Side-chain changes at the interface of a minibinder and an endolysin

The target was an endolysin, a type of enzyme that bacteriophages use to break down the bacterial cell wall. Its sequence, possibly a single domain of the protein, was: MAINEQNRKAFLDTLAWSEIGKALLALSDDGYNVICGSTPWKPILFTSYADHPRRLIALNPTLSSTAAGRYQLLARYFDAYKKLLNLPDFSPASQDAIALQQIKERGALADIDAGRFDIAVGKVRNIWASLPGAGYGQRENKLEILRAQFAAAGGMLA

The binder was a miniprotein of 63 residues, which began as: QEFIDFRDFSKSELLNFARSASKGEFIEIPGSQVRAFIDALEAKGLSKEEISEIIERMMKAVS

The site centred on target residues I57 to S65, two short strands joined by a turn, which presented the hydrophobic L59 and L63. Around them lay target E19, W41, T66 and R76. The starting binder paired its own strand with the backbone of target T62 and S64 and gathered nonpolar side chains around L59. All structures and outcomes described here were computed predictions, with no affinity measurements behind them.

Each step altered the best design so far, called the parent, and its changes were carried forward only if the variant ranked higher.

The first step combined S32R, R35Q and M58F, and predicted affinity fell sharply. In the parent, binder R35 had hydrogen-bonded to the backbone of target S18 and E19, binder M58 had rested against target I57, A58 and L59, and S32 had only grazed the surface. The variant could not be placed reliably, so added bulk and lost hydrogen bonds both remained possible causes.

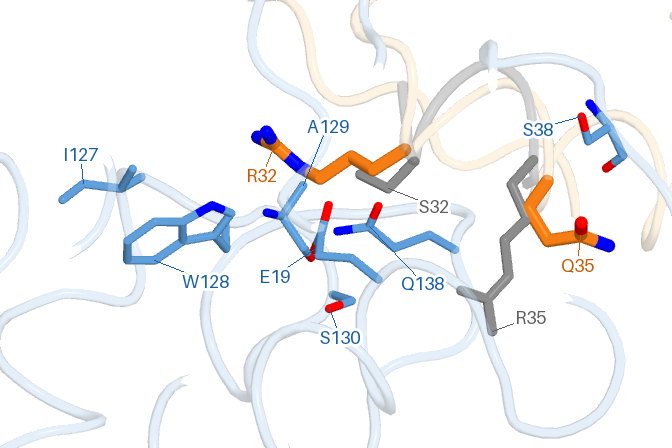
S32R and R35Q overlaid on the parent's pose near target E19, A129 and Q138, with old side chains gray, new ones orange and target residues blue. Only one of the repeated predictions is pictured each time, with dashes for its possible hydrogen bonds; the description keeps to bonds found in a majority of the models.

With F17Y, V34S and E42R, the design ranked far lower. Binder F17 had covered target L59, N60 and L63, binder V34 had met target I57 and L59, and binder E42 had brushed target W41. No dependable binding mode emerged. Hydroxyl groups are costly to bury without a partner, which may have counted against tyrosine and serine on this nonpolar patch.

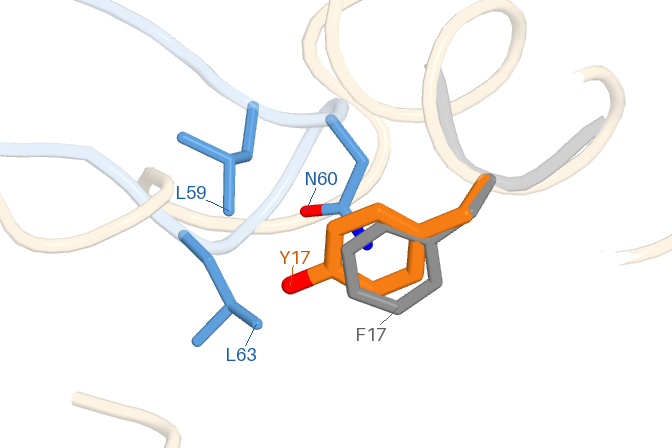
F17Y overlaid on the parent's pose beside target L59, N60 and L63.

The third step, E28I, R35Q and I55A, was predicted to bind much more weakly. Binder E28 had made a hydrogen bond to target T66 and a salt bridge with target R76, neither possible for an isoleucine side chain. Binder R35 was again removed, while I55 had made only light contacts. The variant's position was uncertain, leaving the loss of polar anchors as an inference.

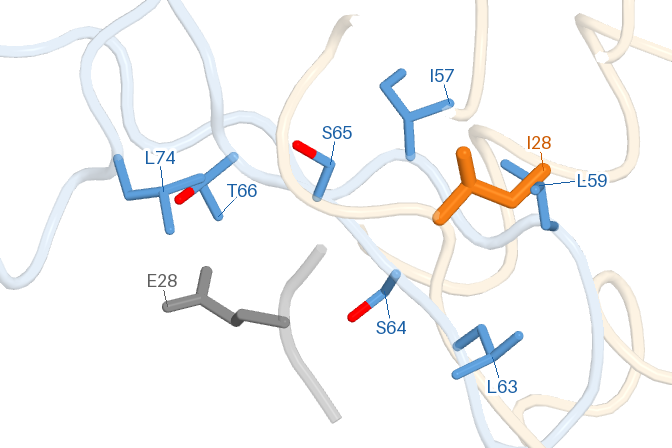
E28I overlaid on the parent's pose near target S65, T66 and L74.

Next came I27V, S52D and V62G, and predicted affinity rose. Valine, which suits strands, preserved the backbone pairing with target T62 and S64 and the contact with L63. Binder D52 hydrogen-bonded to target W41 as serine had, and binder G62 lay lightly against target L56 and A58, while binder F26 left target L56 and P61. These contacts did not clearly explain the gain. All three changes were kept.

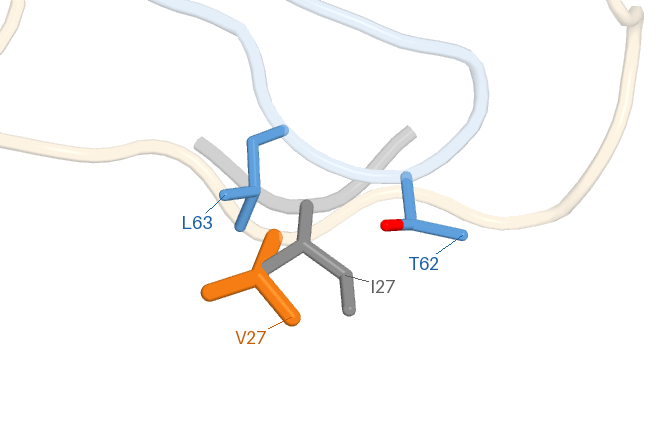
I27V beside target T62 and L63.

F17H, K48R and I51F together lowered predicted affinity greatly. Binder F17 had lain on target L59 and L63, and binder K48 and I51 on target W41. Histidine is smaller and more polar than phenylalanine and plausibly covered the leucines less well, but without a trustworthy model of the complex this could not be separated from the changes near W41.

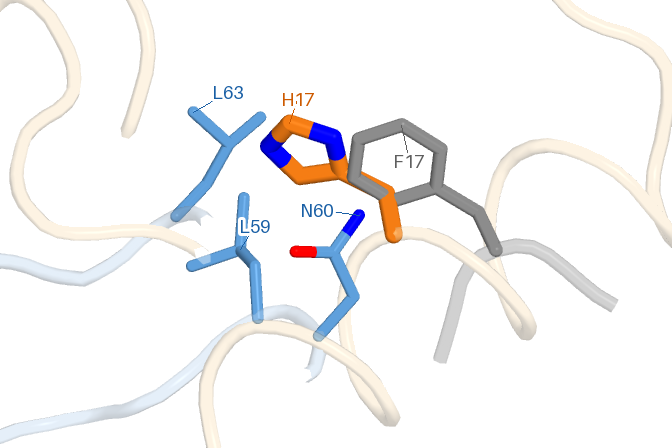
F17H overlaid on the parent's pose, with target L59, N60 and L63.

The sixth step introduced F17G, F37N and G62Y and ranked far lower. It removed two binder rings that had contacted target L59 and put a large one where glycine had skimmed target L56 and A58. No reliable placement was found, perhaps because the hydrophobic cover was stripped away or because glycine weakened the binder's first helix.

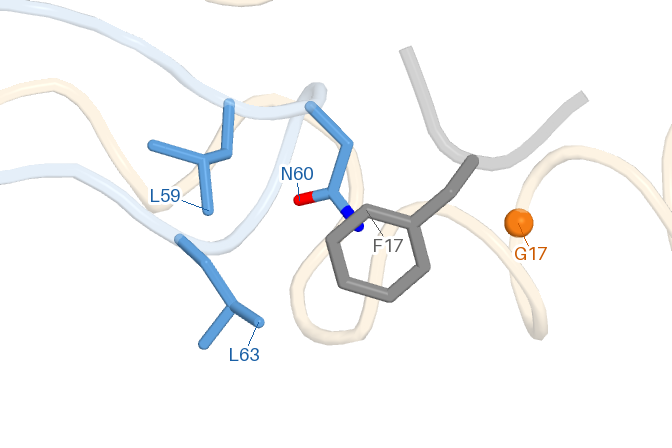
F17G overlaid on the parent's pose next to target L59, N60 and L63.

A variant carrying I4S, R7K and F37M was predicted to bind more weakly. Neither S4 nor K7 of the binder held a steady contact, and methionine still reached target L59. However, binder F3, F6 and F17 lost their packing against target A129, L59 and L63, respectively. New contacts with target G37 and T39 apparently did not compensate.

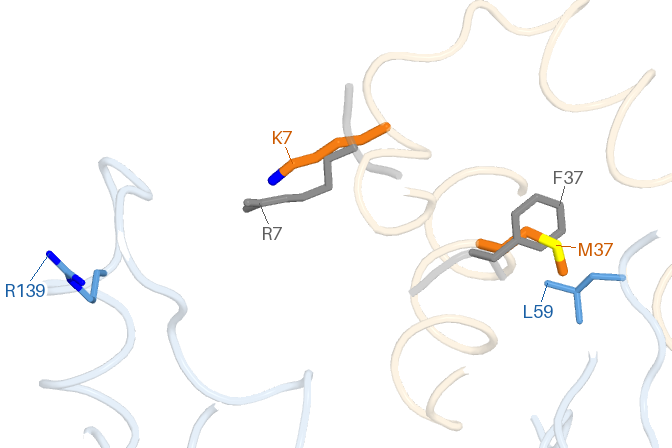
R7K and F37M with target L59 and R139.

After R19S, S22T and I29V, the design ranked higher and became the parent. The shorter binder V29 contacted target L63 in place of L59 and retained its backbone hydrogen bonds with target S64 and S65. Binder position 19 stayed off the interface, and position 22 still grazed target P61. Binder Q1 and F26 gained contacts while F6, F17 and F37 lost some, suggesting a general repacking that could not be credited to one change.

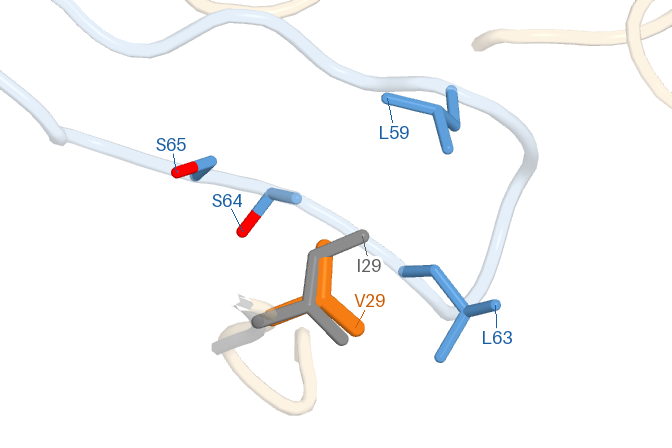
I29V among target L59, L63, S64 and S65.

The ninth step, D5E, V27M and M59Y, left predicted affinity essentially unchanged. Tyrosine kept methionine's contacts with target R55 and I57, added I35 and I44, and hydrogen-bonded to the backbone of target C36. Binder M27 preserved the strand pairing, while E5 touched target Y136 more lightly than aspartate had. Gains and losses may have cancelled, and the parent was retained.

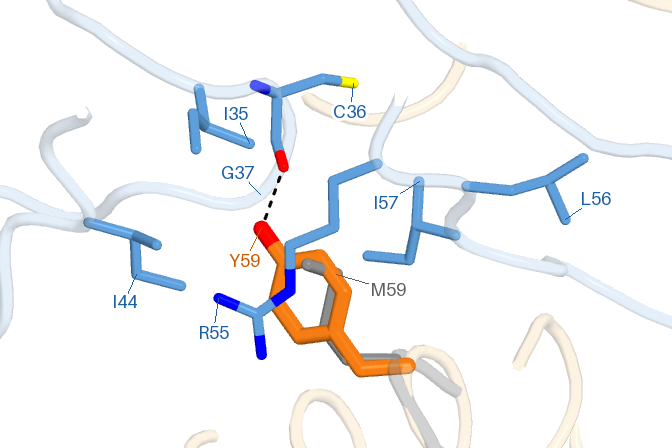
M59Y with target I35, C36, I44, R55 and I57.

A18P, S19K and A21E gave a design predicted to bind more tightly, and all were carried forward. Binder E21 settled against target P61, which alanine had only brushed, while P18 and K19 made light contact with the same turn. Binder T22 gained hydrogen bonds to target T62, and binder F17 regained target L63. Proline may have reshaped the end of the first helix to fit the turn, although its effect was not isolated.

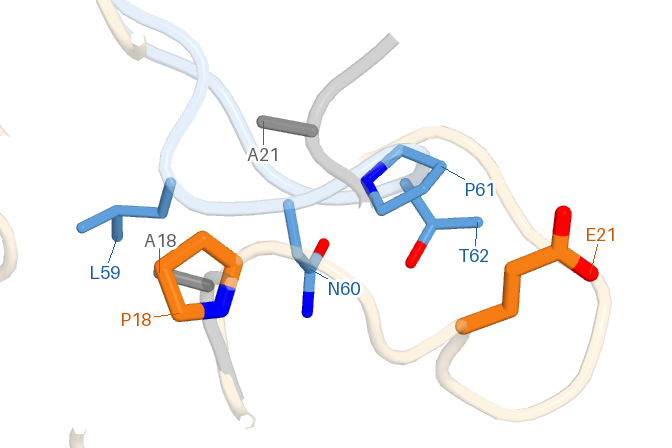
A21E and A18P near target L59, N60, P61 and T62, with the old binder overlaid on the new pose.

Pairing E28D with K48R raised predicted affinity. The shorter aspartate kept the hydrogen bonds to target T66 and the salt bridge with target R76, gave up packing against target S65 and L74, and added a backbone hydrogen bond to R76. Binder R48 lay against target W41 as lysine had, and either cation can interact favorably with an indole ring. Elsewhere, binder S20 gained a hydrogen bond to target N60, and binder Q33 reached target L59. Either change could have been responsible, and both entered the parent.

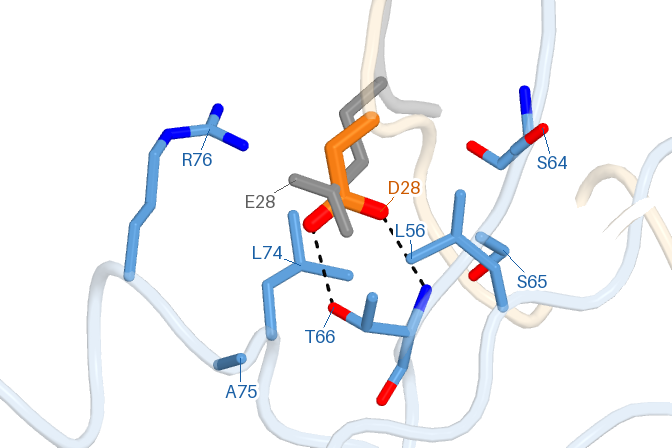
E28D beside target S65, T66, L74 and R76.

The twelfth step made F17A, V34Y and F37N, and predicted affinity fell steeply. All three original binder residues had contacted target L59, and the variant could not be positioned with confidence. Removing two rings probably uncovered the leucine, while tyrosine may have been too large for the space valine had filled.

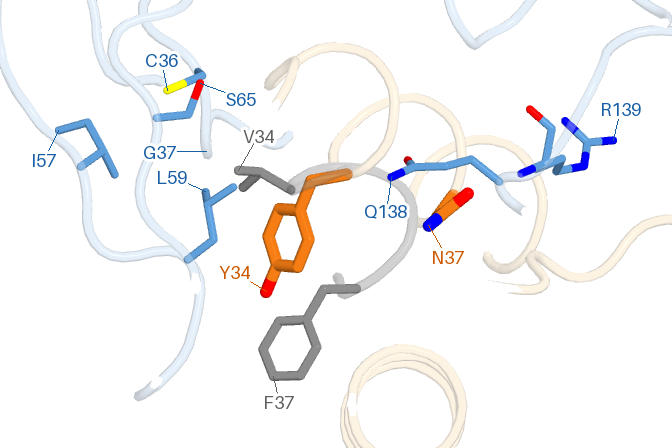
V34Y and F37N near target C36, G37, I57 and L59.

With T22N, F26M and E42T, the binder ranked lower. Binder T22 had hydrogen-bonded to target N60 and T62 and touched L63, whereas asparagine merely skimmed target P61. Binder T42 lost glutamate's contact with target W41, and binder S20 lost its bond to N60. Methionine spread more widely over the target's strands than phenylalanine had, but seemingly could not offset these losses.

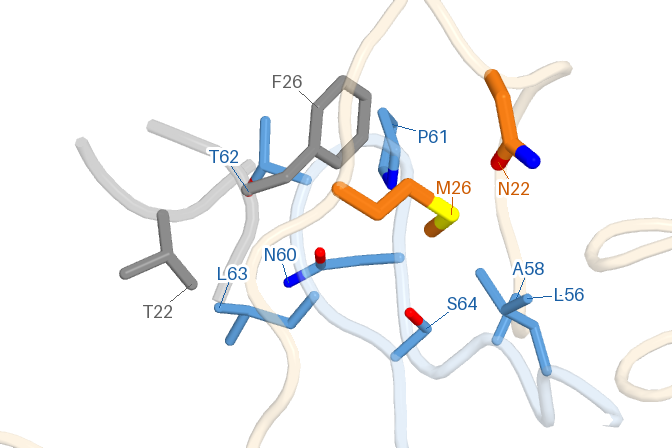
F26M and T22N with target L56, N60, P61, T62 and L63.

The combination of R7F, R35Y and E42V was predicted to bind far more weakly. Binder F7 met target Q138, and Y35 exchanged arginine's bond to the backbone of target E19 for one to Q72, with packing against target C36 and R139. Binder V42 scarcely reached target W41, and binder S20 and T22 both lost their bonds to target N60. The new aromatic contacts appeared to be worth less than the interactions that disappeared.

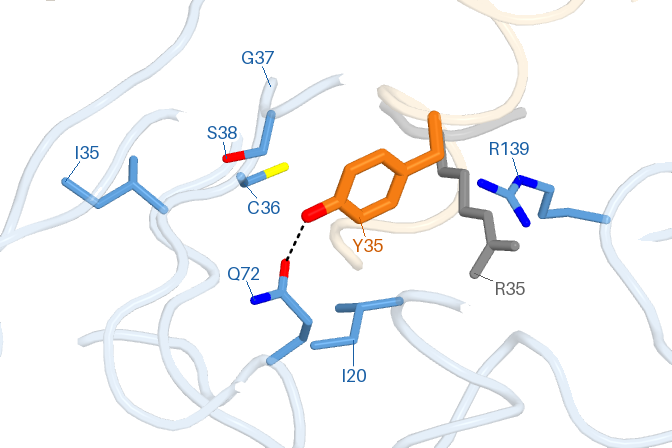
R35Y among target C36, Q72 and R139.

T22Q, R35L and R48Q followed, and predicted affinity fell. Binder Q22 rested on target P61 without threonine's hydrogen bonds. Binder L35 contacted target R139, but its side chain could not donate a hydrogen bond to the backbone of target E19. Binder Q48 stayed against target W41. Lost polar contacts, including that between binder S20 and target N60, were again a likely explanation.

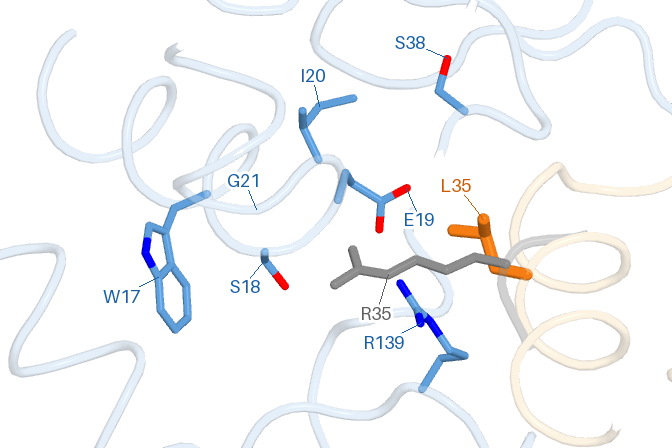
R35L near target S18, E19 and R139.

The sixteenth step joined F3Y with V34T and ranked far lower. Binder Y3 lay along target G135, Y136 and G137, where phenylalanine had only brushed Y136. Binder T34 made merely glancing contacts in place of valine's packing against target L59. Binder Q33 also left L59, and the bonds from binder S20 and T22 to target N60 vanished. Threonine resembles valine in shape, so its polarity was a plausible cause, though F3Y could not be excluded.

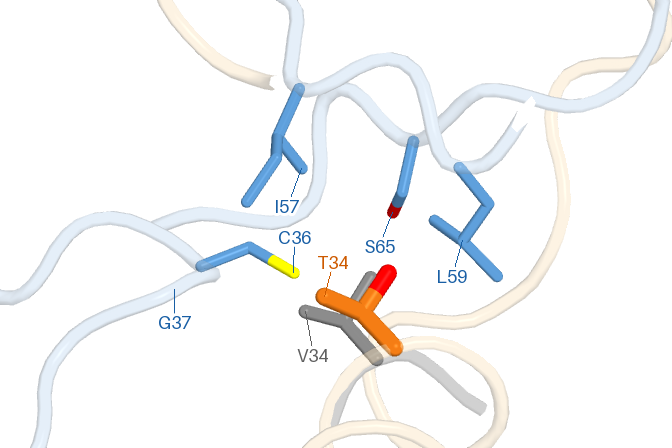
V34T with target C36, G37, I57, L59 and S65.

The best design overall came from the eleventh step and ranked far higher than the start. It carried A18P, R19K (by way of serine), A21E, S22T, I27V, E28D, I29V, K48R, S52D and V62G, and its interface was modelled with confidence. Its sequence was: QEFIDFRDFSKSELLNFPKSETKGEFVDVPGSQVRAFIDALEAKGLSREEIDEIIERMMKAGS

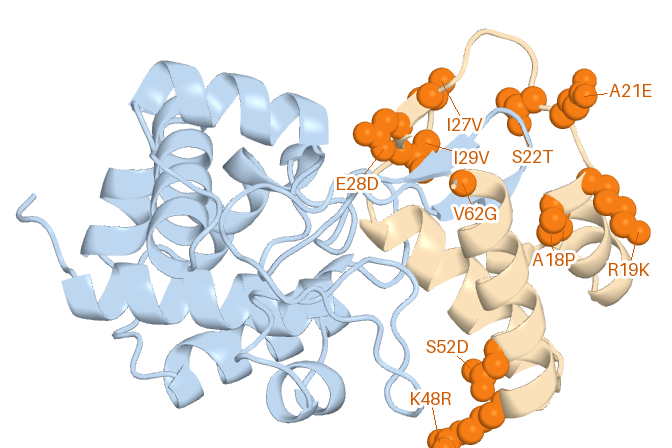
The final complex, with the target pale blue, the binder pale orange and side chains that differ from the start as orange spheres.

Because changes always came in groups, preferences at single positions remained inferences. The predictions favored a hydrophobic cover for target L59 and its neighbors, formed by binder F17, V34, F37 and M58, with phenylalanines at 17 and 37 and a small nonpolar side chain at 34. Beside it they favored a binder strand paired with target T62 and S64, where valines sufficed at 27 and 29, and an acidic residue at 28 facing target T66 and R76.

Around that core, the predictions favored small hydroxyl side chains at binder 20 and 22 for target N60, arginine at 35 for the backbone of target E19, and binder E42, R48, I51 and D52 around target W41. They argued against polar or very differently sized residues in the hydrophobic cover, amides at binder 22, and trading established hydrogen bonds for extra packing at the rim.